A minibinder against GDP-L-fucose synthase

A tyrosine sits just beyond the end of a strand in GDP-L-fucose synthase from Halobacteria, the target here. It marks a site made of that strand's edge, an arginine-bearing loop and a helix with exposed leucines and a tryptophan. The structures and binding effects that follow are all inferred by computation, and none has been measured.

Target sequence: MYGLPTVSLRYLTVYGPRMRPNMAISNFVSRCLHDEPPVIYGDGSQTRDFTYVDDVLWANERLLDTDVADGEIMNVGSTDTIDIETLAEVVRNQLAPDLDLVYGERNDADAEHTHADISKANELLGYEPTTDIREGVSEFIHWYRANKEWYDPLVRNS

Starting binder: DKEEKFKSVIRELRSRIYDMIMNGGSEISRSEVRHELSVLAKEYGLNDEEVDELTKFFKEFIRERV

A model of the two together, with the target as the first chain:
Amino acid sequence: MYGLPTVSLRYLTVYGPRMRPNMAISNFVSRCLHDEPPVIYGDGSQTRDFTYVDDVLWANERLLDTDVADGEIMNVGSTDTIDIETLAEVVRNQLAPDLDLVYGERNDADAEHTHADISKANELLGYEPTTDIREGVSEFIHWYRANKEWYDPLVRNS
Amino acid sequence: DKEEKFKSVIRELRSRIYDMIMNGGSEISRSEVRHELSVLAKEYGLNDEEVDELTKFFKEFIRERV
Repeated sequence: MYGLPTVSLRYLTVYGPRMRPNMAISNFVSRCLHDEPPVIYGDGSQTRDFTYVDDVLWANERLLDTDVADGEIMNVGSTDTIDIETLAEVVRNQLAPDLDLVYGERNDADAEHTHADISKANELLGYEPTTDIREGVSEFIHWYRANKEWYDPLVRNS
Repeated sequence: DKEEKFKSVIRELRSRIYDMIMNGGSEISRSEVRHELSVLAKEYGLNDEEVDELTKFFKEFIRERV
């Protein structure tokens, strides 16, 4: 077809301040703040590639600093994936370590595993995501607390 | 002063990229990022020389991750 006259970055799941309220991380945080056990749909063995927004932002800024040829498309993701049960534990342990995790019926529409291959972004942009999930969750929690009045209703009603 | 203006442009560019990440689809292009920068340069009244200086300033800013 056509060589696009640009370079594009593609992402899977981005988390951090102002992330979409209908996502696992935001729901886990909301429930823990309400003293409610986080709910895992299925056994929690599904894995996801969660990328902290600052790493995605940095990748976009690198586009202005690099001479990547037009027509390239690159994934921007994390260096590793995390299973949903571990993610729930990370959130619960930071907010309400005494809460149980509870399990609900699996959502048949959910992808079992997602993962981005970031090798091209590393090679062409020098992209190296630096935010560990525990660190990123901590930053999101601090933002969530400061923005709870407007953000939490969006999470609770999603 | 000029350095403070450049910092303001960069901060606003970051905010616009952030919005594109959070409100857009699953993809952002270099041309979209360049477009936002050109809009901001015009809004701040930067002449061609100042745009060149901003570009150099931006590269130093990105490399330091500050």

The binder lays its first helix across the target's V53, V56 and L57, pairs a short strand with the target's strand, and brings its other two helices toward the target's L64. Each candidate makes several binder edits to the template, the best design so far, and is compared with it.

Candidate 1, with I17M, I21V and R65A, performs about the same in silico. M17 trades the target's L57 for E61, V21 trades L57 for Y11, and A65 gives up W58. Binder Y18 picks up L57, which may compensate. The starting design remains the template.

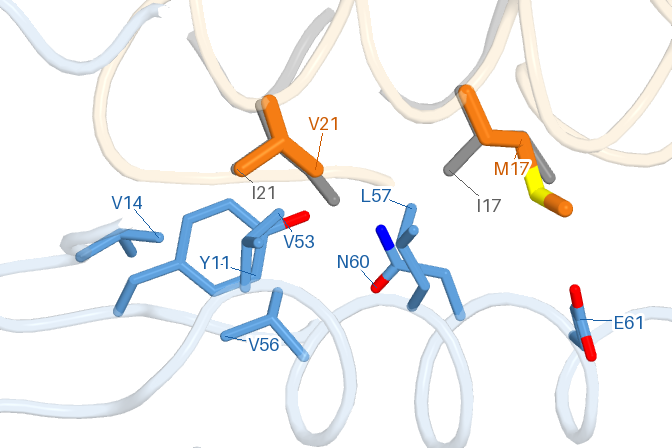
I21V and I17M near target Y11, V56, L57 and N60, with old side chains gray, new ones orange and target residues blue. Here and below, any dashes link polar atoms that lie close in one sampled model; the discussion ignores those that don't recur across predictions.

Candidate 2 makes Y18F, D19Y, I21P and S26Y, and is predicted to bind far more weakly. It cannot be placed reliably on the target. The edits remove the hydroxyl available to bond with target P17's backbone and the charge paired with target R18, while proline probably distorts the first helix. The template stays.

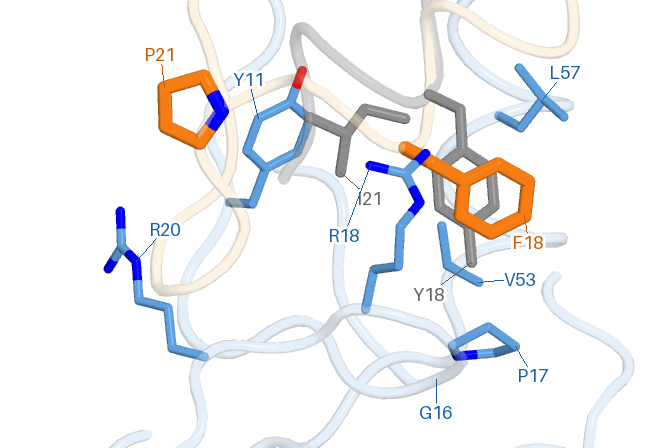
Y18F and I21P, laid onto the earlier pose, near target P17, R18, V53 and L57.

Candidate 3 brings S29T, K59L and V66Q, which together are predicted to improve binding. T29 only grazes the target's strand. L59 keeps the lysine's contact with target D65 and adds L64, a natural partner for leucine. Q66 reaches target W58 and bonds to G126's backbone, where valine had no stable contact. These additions plausibly explain the gain, and this becomes the template.

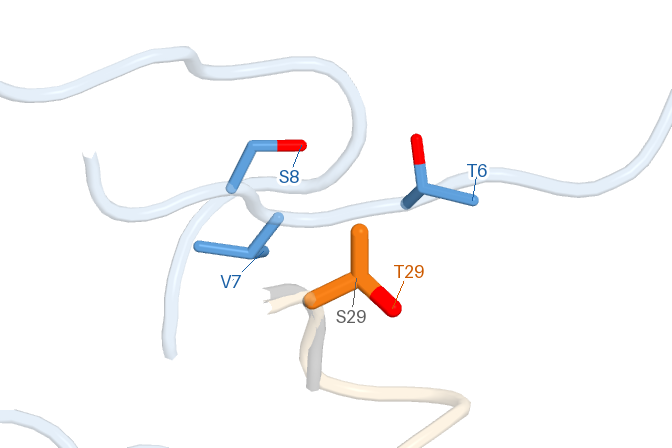
S29T beside target T6, V7 and S8.

With G25Y, E27Q, R30M and L59Y, candidate 4 underperforms badly in silico. Q27 loses the salt bridge to target R10. M30 keeps its backbone pairing with target V7, but loses the D70 salt bridge and the bonds to nearby backbone. Y59 leaves target L64, while Y25 preserves the backbone bond to Y11. No single loss can be blamed, and the edits are dropped.

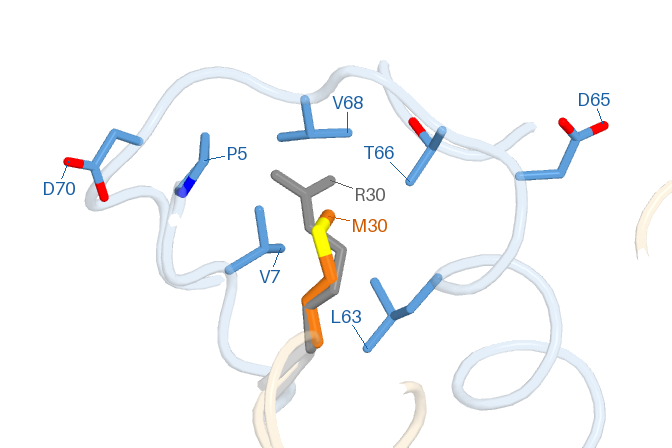
R30M among target V7, L63, D65, V68 and D70.

Candidate 5 combines M22L, N23Y, S26G and I62N, and outperforms the template in silico. L22 keeps methionine's contacts with target R18, M19 and V53 and adds a backbone bond to R20. Y23 lies against target R20 and bonds to R18's backbone, where asparagine made no lasting contact. G26 still pairs with target Y11. N62's amide, which can both donate and accept hydrogen bonds, engages target E61 and the backbone of W58. The richer bonding may be what helps, and all four edits are carried forward.

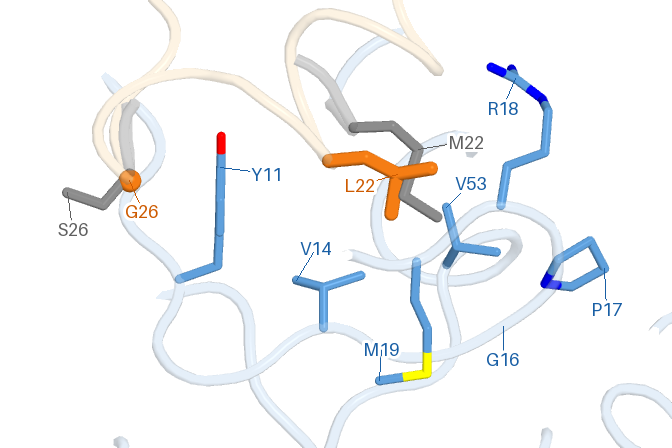
M22L and S26G near target Y11, R18, M19 and V53.

For candidate 6, the edits are D19N, L22A and L37H, and predicted binding is far weaker. N19 loses the salt bridge to target R18, and A22 no longer reaches that loop. H37 gains a bond to target E61, but the whole binder shifts, with its R14 moving from target E61 to D54. The first helix seems to have lost an anchor, and the template stands.

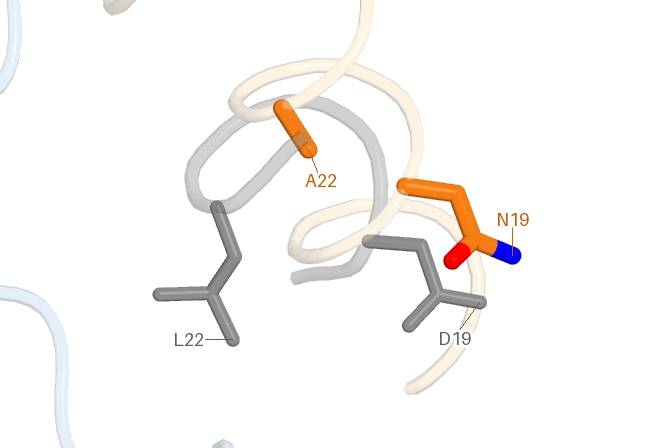
L22A and D19N, with the old binder laid onto the new pose and no target residue close enough to draw.

Candidate 7 carries L13F, I21V and E27L, and is predicted to impair binding severely. F13 still touches target L64, but V21 loses Y11 and L57, and L27 cannot pair its side chain with R10's charge. Since I21V was tolerated in candidate 1, the shorter side chain alone is an incomplete explanation. Nothing is kept.

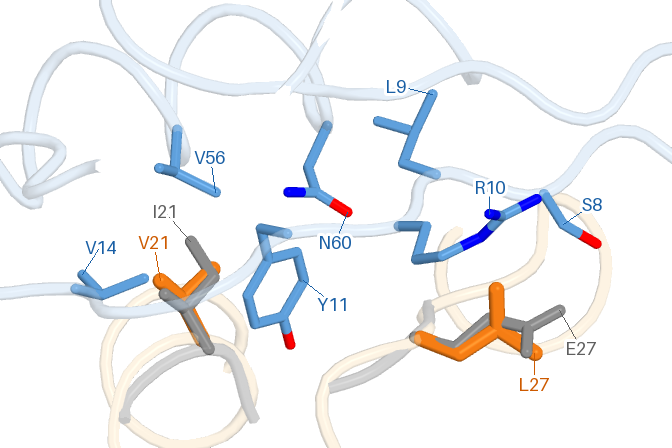
I21V and E27L near target S8, R10, Y11 and V56.

Y23L, L37N, L59Y and R63A make up candidate 8, which underperforms by a wide margin in silico. L23 loses its hydrogen bonds and only brushes target R20. Y59 again leaves target L64, although N37 stays against it. A63 removes a positive charge near target R62, but any relief is apparently outweighed. The template is unchanged.

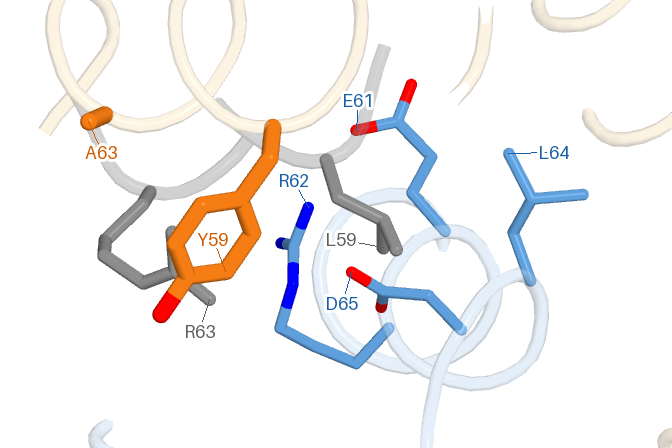
L59Y and R63A near target R62, L64 and D65.

Candidate 9 tries G26L, I28L, R30S and N62F, and is predicted to bind much more weakly. The backbone pairing along the strand survives, yet L28 loses target Y11, S30 falls short of D70, and F62 gives up the hydrogen bonds to W58 and E61. Keeping the strand paired does not seem sufficient, and the candidate is set aside.

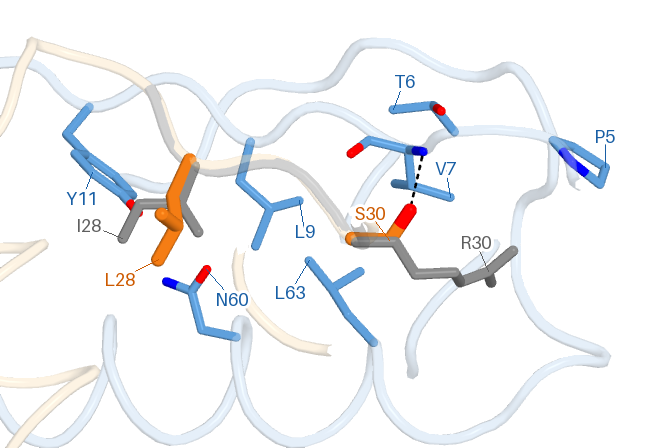
R30S and I28L near target V7, L9, Y11, N60 and L63.

Candidate 10, with E27L, I28L, R34Q and Q66V, underperforms in silico. The two leucines again forfeit the salt bridge to target R10 and the contact with Y11. V66 touches target W58 but loses glutamine's bonds to it and to E128's backbone, while position 34 remains peripheral. Lost polar contacts may account for the decline, and the template holds.

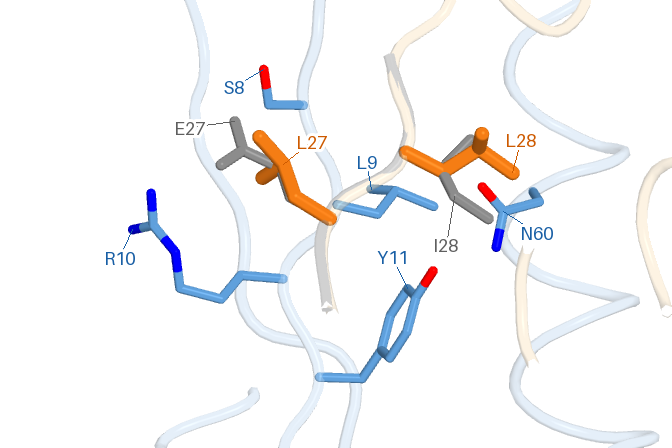
I28L and E27L beside target S8, R10, Y11 and N60.

In candidate 11, R14H, I21A, L22K and N62S are predicted to impair binding heavily. No dependable pose emerges. Histidine is a poor substitute in the salt bridge to target E61, alanine offers little to V56 and L57, lysine brings positive charge toward R18, and serine shortens the reach toward W58. Any of these could matter, and none is retained.

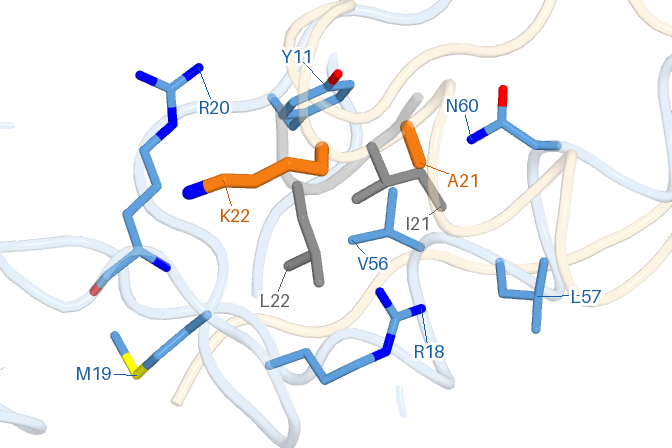
L22K and I21A, laid onto the earlier pose, near target R18, M19, V56 and L57.

Candidate 12 introduces Y18L, I21M, L22T and N62L, and its predicted binding is also far weaker. Its placement is too uncertain to read contacts from. Three edits reshape the helix face that covered target V53 to L57, and the fourth removes the amide beside W58. The template remains.

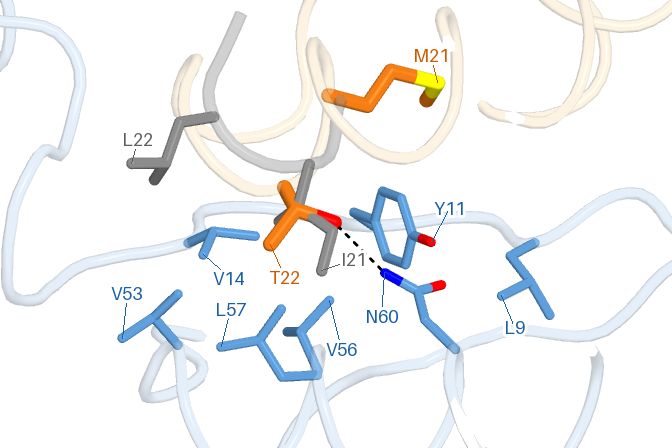
L22T and I21M near target V14, V53, V56 and L57.

Candidate 13 makes I28S, F58I and R63K, and is predicted to bind more tightly. S28 keeps the backbone pairing with target L9 and exchanges nonpolar contact with Y11 and N60 for a hydrogen bond to N60. I58 keeps target L64 but leaves E61. K63 only skims target R62, perhaps easing repulsion, and binder L59 and N62 now bond to that arginine. This becomes the template.

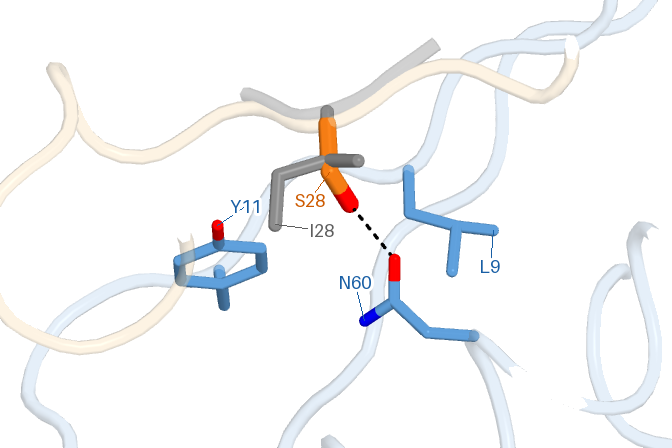
I28S beside target L9, Y11 and N60.

Candidate 14 has G26A, E27Q, L37Y and I58A, and is predicted to bind more weakly. A26 keeps its pairing with target Y11, but Q27 loses both its backbone bond there and the R10 salt bridge. Y37 settles against target L64 as A58 withdraws, an exchange that apparently cannot cover the losses. The edits are discarded.

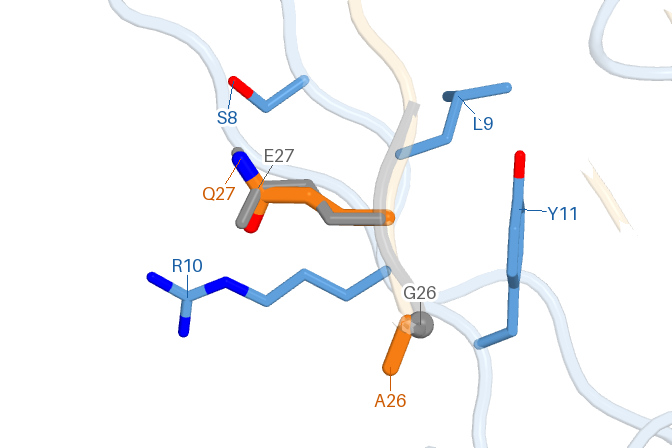
E27Q and G26A along target S8, L9, R10 and Y11.

Y18R, S31G and K63Q leave candidate 15 level with the template in silico. The new arginine abandons target P17 but lies across V53 and L57 and forms a salt bridge with D54. That may offset G31's lost bonds to target T6, while Q63 stays marginal. The template is retained.

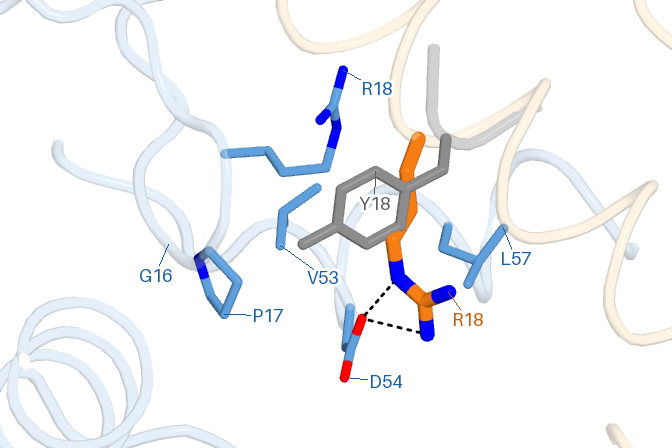
Y18R near target P17, V53, D54 and L57.

Candidate 16 makes Y18K, E27T, R30L and F61E, with essentially no predicted change in binding. K18 also finds target D54, and binder position 61 stays out of contact. T27 and L30 lose the salt bridges to target R10 and D70, but keep backbone bonds to Y11 and V7 and their contacts with R10 and L63. Neither bridge therefore looks indispensable, at least in this combination. The template does not change.

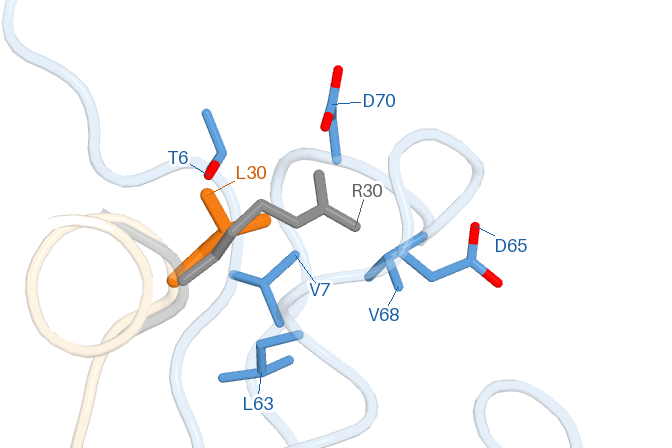
R30L near target V7, L63, V68 and D70.

The best design overall is candidate 13, which far outperforms the start in silico and has a confidently modelled interface. It accumulates the edits of candidates 3, 5 and 13.

Final binder: DKEEKFKSVIRELRSRIYDMILYGGGESTRSEVRHELSVLAKEYGLNDEEVDELTKFILEFNKERQ

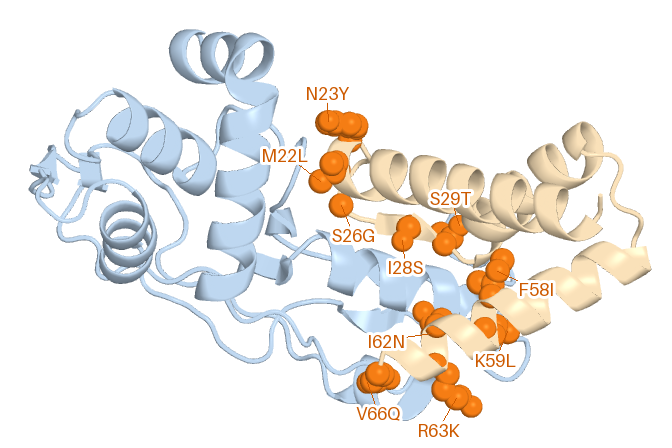
The final complex, with the target pale blue, the binder pale orange and side chains that differ from the start as orange spheres.

The predictions favor a binder whose backbone pairs with the target's V7, L9 and Y11, and whose first helix covers V53, V56 and L57 with side chains like I17, I21 and L22. At the target's arginine loop they favor binder D19 and Y23. Position 18 appears to accept either tyrosine reaching target P17 or a long positive side chain reaching D54. Around target L64 they favor aliphatic residues at binder 58 and 59. Polar side chains suit the neighboring groups, with S28 at target N60, N62 at W58 and E61, and Q66 near G126. Binder E27 and R30 complement target R10 and D70, though threonine and leucine are tolerated in one combination.

The predictions argue against proline in the first helix, small or charged residues at 22, enlarging G26, leucine at 28, tyrosine at 59 and giving up the amide at 62. Because the edits always come in groups, these preferences describe combinations, and no single residue's share is established.